Side-chain replacements in a nanobody modelled against CodY

The starting design is a nanobody (VHH) of 121 residues, for which no reliable position on the target is predicted. The target sequence comes from CodY, the GTP-sensing transcriptional pleiotropic repressor of Bacillota.

Target: MVQIAFSTLSYSELEAIINIIGALEGNEGLLVASKIADQAGITRSVIVNALRKFESAGLIETRSLGMKGTYIKVLNEYLLEELKKKK

Starting design: QVQLVESGGGLVQAGDSLRLSCAASGLTIGDYLMGWFRQAPGREREFVASIESKGTPVYGTDSVKGRFAISRDNAKNTMYLQMNSLKPEDTAVYYCAAGDPYIDGLDYDYWGQGTQVTVSS

Structure prediction before any mutation:
Amino acid sequence: MVQIAFSTLSYSELEAIINIIGALEGNEGLLVASKIADQAGITRSVIVNALRKFESAGLIETRSLGMKGTYIKVLNEYLLEELKKKK
Amino acid sequence: QVQLVESGGGLVQAGDSLRLSCAASGLTIGDYLMGWFRQAPGREREFVASIESKGTPVYGTDSVKGRFAISRDNAKNTMYLQMNSLKPEDTAVYYCAAGDPYIDGLDYDYWGQGTQVTVSS
Repeated sequence: MVQIAFSTLSYSELEAIINIIGALEGNEGLLVASKIADQAGITRSVIVNALRKFESAGLIETRSLGMKGTYIKVLNEYLLEELKKKK
Repeated sequence: QVQLVESGGGLVQAGDSLRLSCAASGLTIGDYLMGWFRQAPGREREFVASIESKGTPVYGTDSVKGRFAISRDNAKNTMYLQMNSLKPEDTAVYYCAAGDPYIDGLDYDYWGQGTQVTVSS
């Protein structure tokens, strides 16, 4: 299931997942996803698509906290291990 | 051709209430992160409140959270800001905005022209 979700990503979407999920300290956190993507040179549409794919697959949960950022929680414990394999 | 149009502003006395509306066209508000911002003269624009696609509200400060309520009516494609117990420091131009789901808070793609709220002491 995790591997199938990764296979649906474009290269840029994979880069988005690596940067955003890789910025978590542990399996959840409050992130400013747009700033992370801007620093990595990734467009907002790529971020939206990548996060939507992973949330739809049940791998992550997201919530908006307004100006504080986006809360992201990894729901699949295997996800972080798979990210290490991709980079 | 997305358009956001604010209304409901005006001149009121401290302690009064106002309800702002943001009528949207060219997008479905239920699919977006919708927000209210305000800007007083000589001040930076300030986040007031947002409502995400799942309907969860977020407020900028504790003072606003206790007095203001954001809501929406998806059937009318309209977002609201109920402002109670208004204070002179609430005086500002109020803007509605729409941004991408999943990416919050800092970058909104669409903005209204604003509606003036003036609270006299």

All structures and binding changes here are computed, not measured. Numbering is sequential along each chain, without an antibody scheme, and residues belong to the nanobody unless marked as the target's. Each variant is built on and compared with the template, the best design so far.

With Leu33Phe/Asp107Ser in place, the target is predicted to be engaged less well than by the starting design. The pair enlarges a CDR1 side chain and removes a CDR3 charge. Neither design has a dependable pose, so contacts cannot explain the difference.

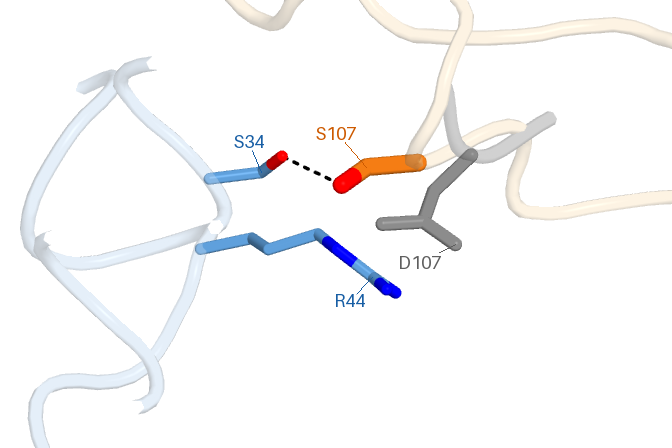
Asp107Ser near target Ser34 and Arg44, with the old side chain gray, the new one orange and target residues blue, as in all close-ups. These views use one predicted model apiece and draw its polar contacts as dashes; the description keeps to bonds found in a majority of the models.

Under Glu52Asp, predicted interaction with the target is favoured, and this variant becomes the template. A defined pose appears, with Asp52 in CDR2 lying against target Ser64 and hydrogen-bonding to its backbone. The shorter side chain may hold the carboxylate at a better distance from this strand.

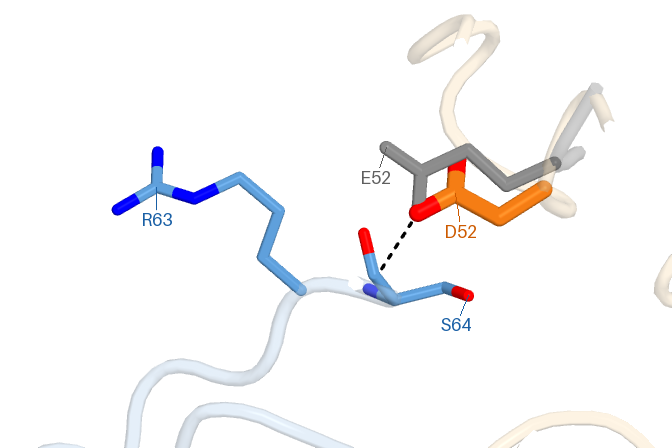
Glu52Asp with target Arg63 and Ser64.

By the model's reckoning, Ser53Arg is a much weaker binder than the template. Ser53 in CDR2 has no consistent contact to lose, yet with the long, charged arginine the pose becomes uncertain. The contacts offer no reason.

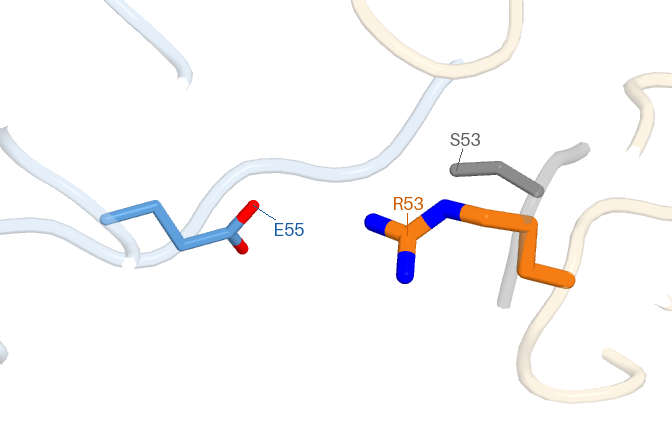
Ser53Arg with target Glu55.

Tyr102Asn/Asp107Tyr counts as a large predicted loss. In the template's CDR3, Tyr102 rests against target Leu51, Arg52, Glu55 and Thr62 and hydrogen-bonds to target Glu55 and Thr70, the latter through its own backbone. Asp107 forms a salt bridge with target Arg44. The variant has no settled pose, and losing either the ring or the charge could be responsible.

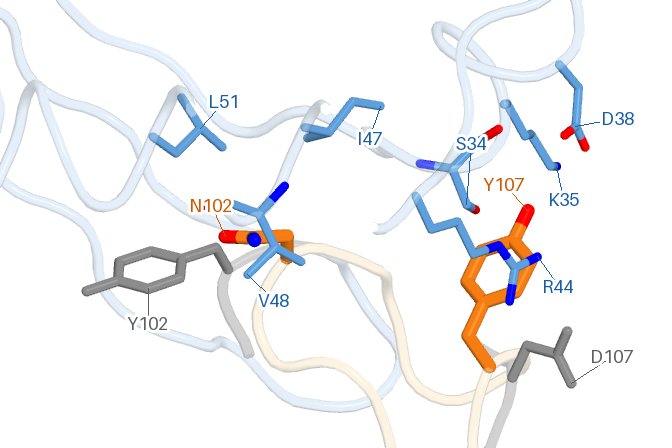
Tyr102Asn/Asp107Tyr laid onto the template's pose, with target Arg44, Val48 and Leu51.

With Pro101Arg/Gly105Leu, modelled engagement is far worse, and placement is unreliable. Pro101 only grazes target Val48 and Arg52, while Gly105 shares a backbone hydrogen bond with target Gly66. Proline and glycine both have unusual backbone preferences, so replacing them may reshape CDR3.

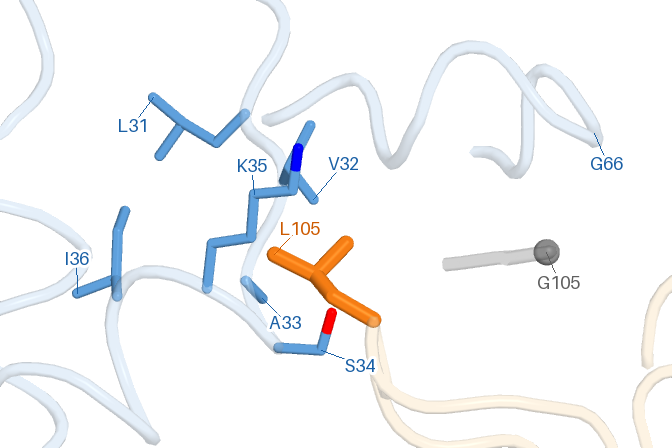
Gly105Leu laid onto the template's pose, with target Val32, Ala33 and Gly66.

Under Lys54Arg/Leu106Phe, interaction is expected to be strongly disfavoured. Lys54 in CDR2 forms a salt bridge with target Glu55 and hydrogen bonds with target Thr62, and Leu106 in CDR3 leans on target Met67. The replacements preserve charge and hydrophobicity respectively, yet no clear pose remains, perhaps because one or both are too bulky.

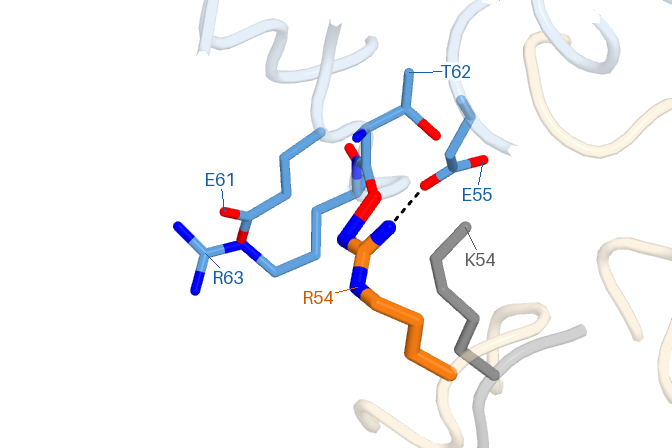
Lys54Arg with target Glu55, Glu61 and Thr62.

The model rates Leu33Gln a weaker binder. Leu33 only brushes target Ser64, whereas glutamine hydrogen-bonds to it, and Tyr102 gains contact with target Val48. These additions do not explain the decline, although a new hydrogen bond need not repay the cost of taking an amide out of water.

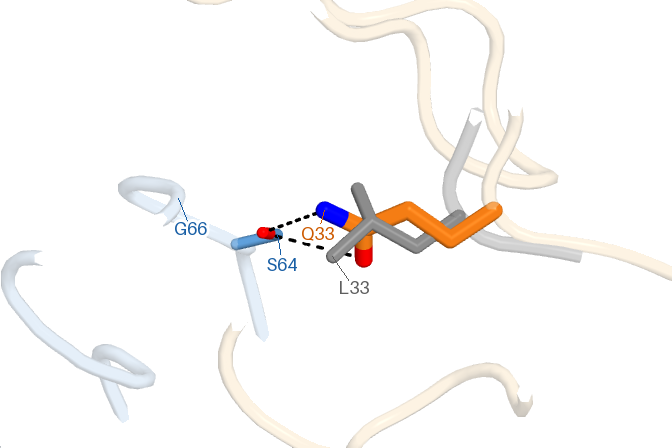
Leu33Gln with target Ser64 and Gly66.

Tyr102Met/Asp104Val is a heavy loss for predicted binding, and leaves the pose undefined. Asp104 in CDR3 hydrogen-bonds to the backbone of target Ala33 and Ser34 and to that serine's side chain, and touches target Gly69. Valine cannot make those bonds, and methionine lacks the ring and hydroxyl of Tyr102. Their effects cannot be separated.

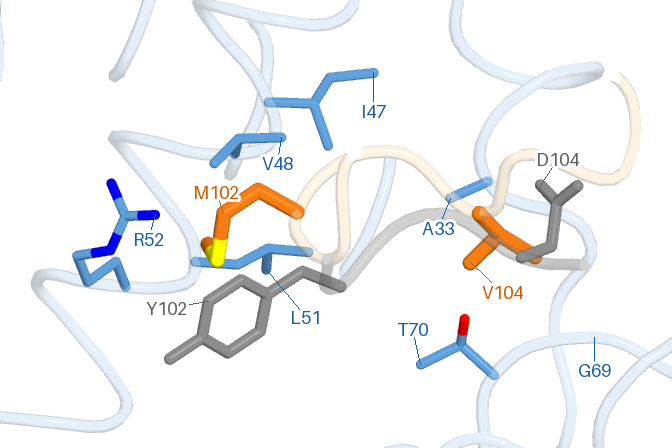
Tyr102Met/Asp104Val laid onto the template's pose, with target Ala33, Val48, Leu51 and Arg52.

With Leu106Ile, the target is predicted to be engaged about as well as by the template, which is retained. Isoleucine makes lighter contact with target Met67 than leucine does, suggesting that close packing here is not critical.

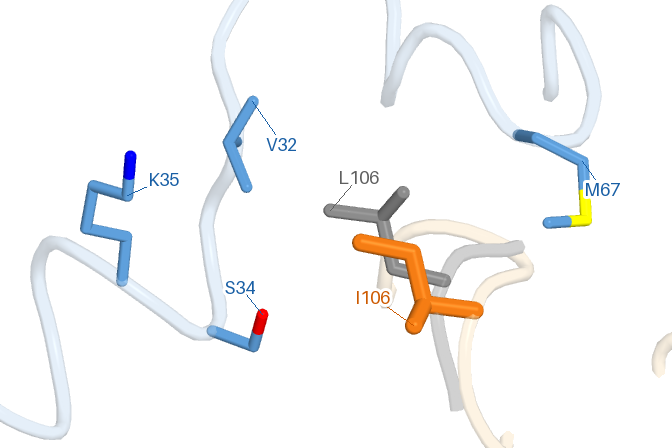
Leu106Ile with target Val32, Ser34 and Met67.

Under Leu33Phe/Pro101Lys, computed interaction is strongly disfavoured, with no trustworthy pose. Both original residues touch the target only lightly, Leu33 at target Ser64 and Pro101 at target Val48 and Arg52. Added bulk, a looser loop or a positive charge near that arginine could each contribute.

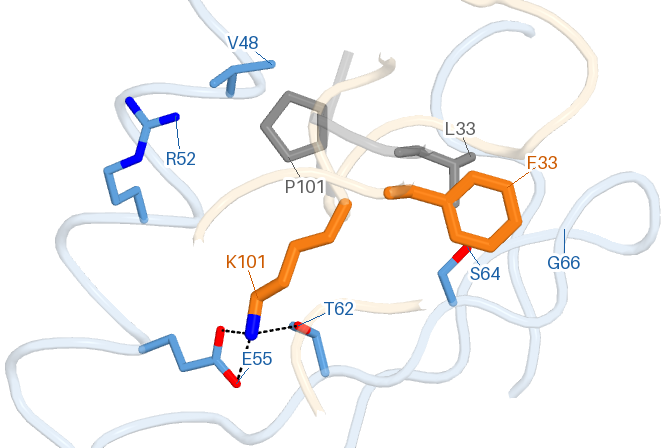
Leu33Phe/Pro101Lys with target Val48, Arg52 and Ser64.

By the model's estimate, Leu33Lys/Asp107Asn binds more weakly, and its position is uncertain. Asparagine keeps the size of Asp107 but lacks the charge that pairs with target Arg44. The lysine introduced where Leu33 meets target Ser64 may share the blame.

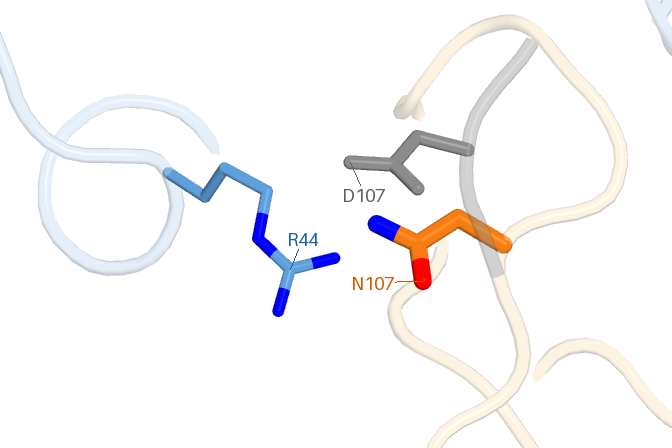
Asp107Asn with target Arg44.

Gly105Leu on its own is a predicted loss. Leucine contacts target Gly66 and Met67, but the backbone hydrogen bond to target Gly66 disappears, and Tyr102 trades packing with target Glu55 for target Val48. The close backbone approach that glycine allows seems worth more than added hydrophobic contact.

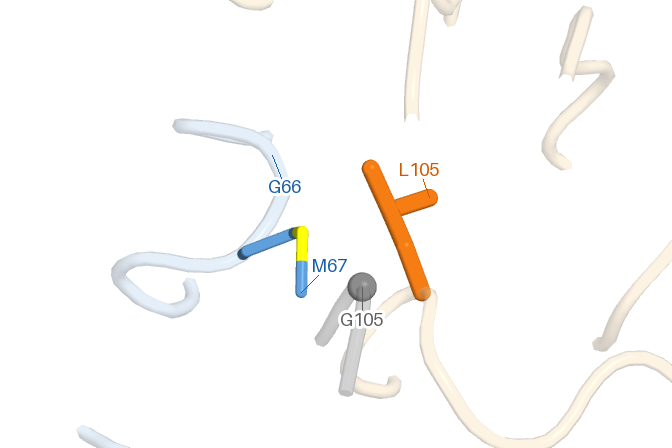
Gly105Leu with target Gly66 and Met67.

With Ile103Arg/Asp104Glu, modelled engagement is far better, and this variant becomes the template. Glu104 keeps the hydrogen bonds to target Ala33 and Ser34, contacts target Val32 and reaches target Arg44 to form a salt bridge. Arg103 gives up isoleucine's contacts with target Ile47 and Val48 and lies against target Arg44, despite their like charges.

The rest of CDR3 adjusts. The backbone bond of Tyr102 moves from target Thr70 to target Arg44, and its packing from target Glu55 to target Val48, while the backbone bond of Gly105 moves from target Gly66 to target Met67. The new salt bridge is a plausible source of the gain, but neither replacement is tested alone.

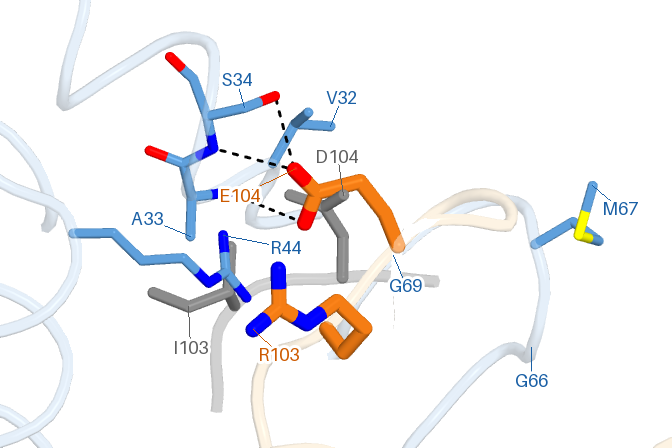
Ile103Arg/Asp104Glu with target Val32, Ala33, Ser34 and Arg44.

Under Lys54Tyr/Tyr102His, predicted interaction is heavily disfavoured, and the pose is unresolved. Tyrosine cannot reproduce the salt bridge from Lys54 to target Glu55. Histidine is smaller than Tyr102 and probably less able to span target Val48, Leu51 and Arg52 while reaching target Glu55. Either change could account for the result.

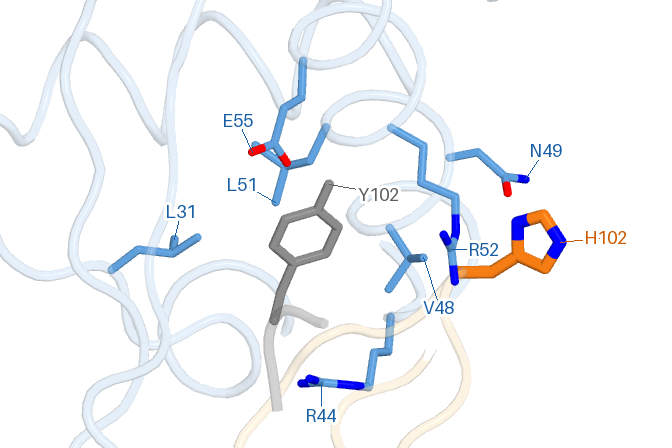
Tyr102His laid onto the template's pose, with target Val48, Leu51, Arg52 and Glu55.

The model judges Tyr102Asn/Arg103Gln a much weaker binder, with no dependable placement. Glutamine removes the like charge beside target Arg44, but asparagine removes the ring that covers target Val48 and Leu51. The repeated declines when Tyr102 is replaced point to that ring, although a second replacement always accompanies its loss.

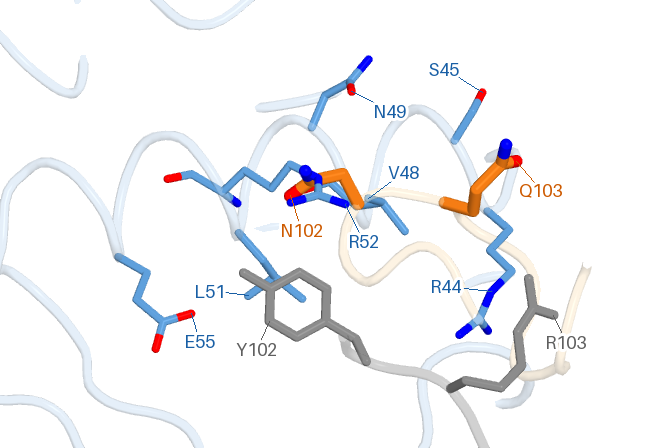
Tyr102Asn/Arg103Gln laid onto the template's pose, with target Arg44, Val48 and Leu51.

Ser53Arg, made on the current template, is a predicted gain and is carried forward. Where serine has no steady partner, Arg53 forms a salt bridge with target Glu55 and a hydrogen bond with target Thr62. Lys54 gives up those interactions and pairs with target Glu61, keeping its bond to the target Thr62 backbone. Tyr102 adds hydrogen bonds with target Leu51 and Thr70, and Glu104 loses its bond to target Ala33.

Both of these target glutamates now have a cationic partner. The same replacement fares much worse before Ile103Arg/Asp104Glu, so its benefit seems to depend on the remodelled CDR3.

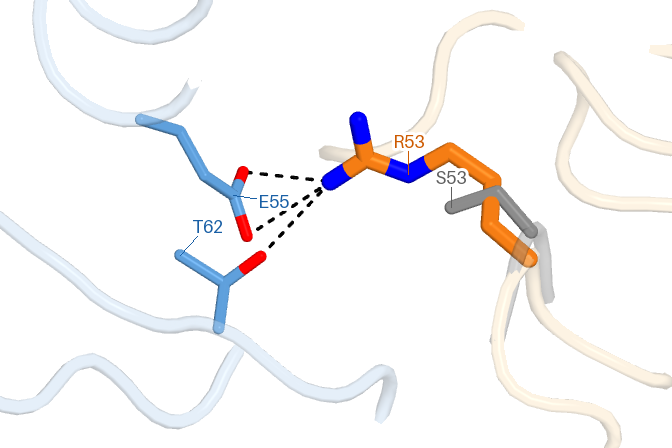
Ser53Arg with target Glu55 and Thr62.

With Ser50His, engagement is predicted to be far worse. Ser50 in CDR2 just reaches target Ser64 and Gly66. Histidine presses against target Gly66, but Asp52 loses its hold on target Ser64, and Arg53 loses its bond to target Thr62 and sits near the like charge of target Arg52. The ring appears to push CDR2 out of position.

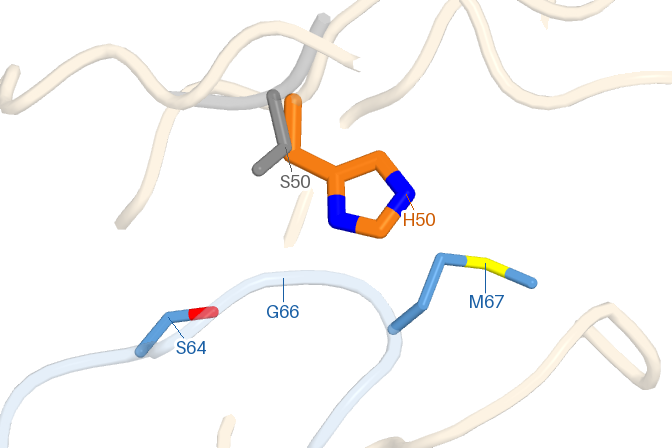
Ser50His with target Ser64, Gly66 and Met67.

Under Leu33Phe/Arg103Met, modelled interaction is strongly disfavoured, and the pose becomes doubtful. Leu33 now sits against target Ser64, where phenylalanine may not fit. Methionine removes the like charge near target Arg44, but any benefit is hidden, and the role of Arg103 remains open.

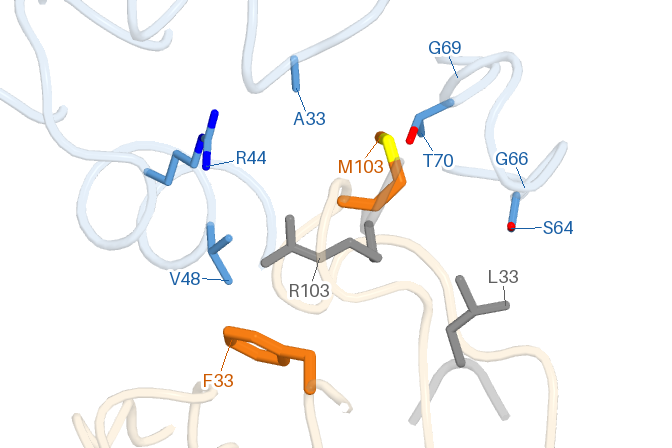
Leu33Phe/Arg103Met with target Arg44, Val48 and Ser64.

By the model's reckoning, Glu104Lys is a far weaker binder, without a secure pose. Glu104 contacts target Val32, hydrogen-bonds to target Ser34 and pairs with target Arg44. Lysine cannot accept those hydrogen bonds and would face a like charge, so this single replacement supports the need for an acidic side chain here.

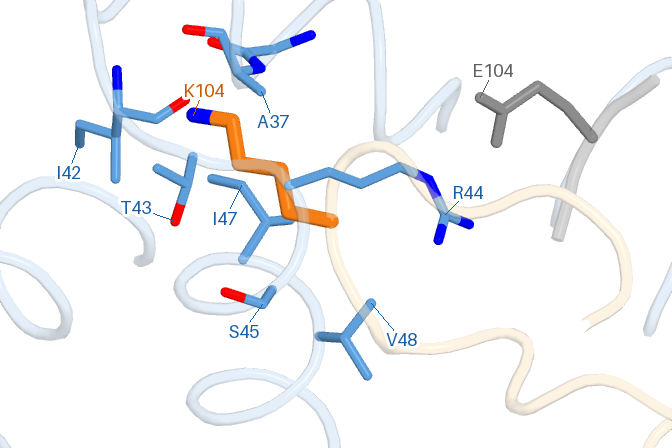
Glu104Lys laid onto the template's pose, with target Ile42, Thr43 and Arg44.

The best design overall carries Glu52Asp/Ser53Arg/Ile103Arg/Asp104Glu. It is predicted to bind far better than the starting design, through a confidently modelled interface.

Final design: QVQLVESGGGLVQAGDSLRLSCAASGLTIGDYLMGWFRQAPGREREFVASIDRKGTPVYGTDSVKGRFAISRDNAKNTMYLQMNSLKPEDTAVYYCAAGDPYREGLDYDYWGQGTQVTVSS

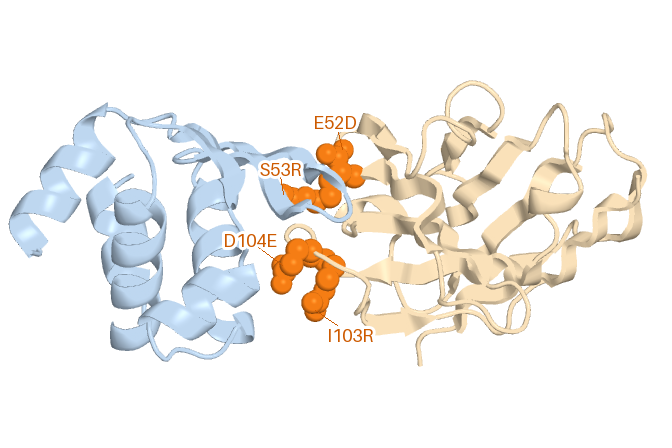
The final complex, with the target pale blue, the nanobody pale orange and side chains that differ from the start as orange spheres.

The predictions favour a CDR3 that brings acidic side chains to target Arg44, as Asp100 and Glu104 do, with Glu104 also bonding to target Ser34. They favour tyrosine at 102, covering target Val48, Leu51 and Arg52 and bonding to target Glu55, and glycine at 105 for backbone contact with the target. Leucine or isoleucine serves at 106, beside target Met67, which framework Phe47 also contacts. Arg103 is accommodated, though its own contribution is unknown.

In CDR2, the predictions favour a small residue at 50, aspartate at 52 for the target Ser64 backbone, and Arg53 and Lys54 opposite target Glu55 and Glu61, with Arg53 helping only after the CDR3 changes. They argue against bulk at 50 or 105, positive charge at 104 and replacing Leu33. Less certainly, since the evidence comes from paired replacements, they also argue against altering Lys54, Pro101, Tyr102 or Asp107.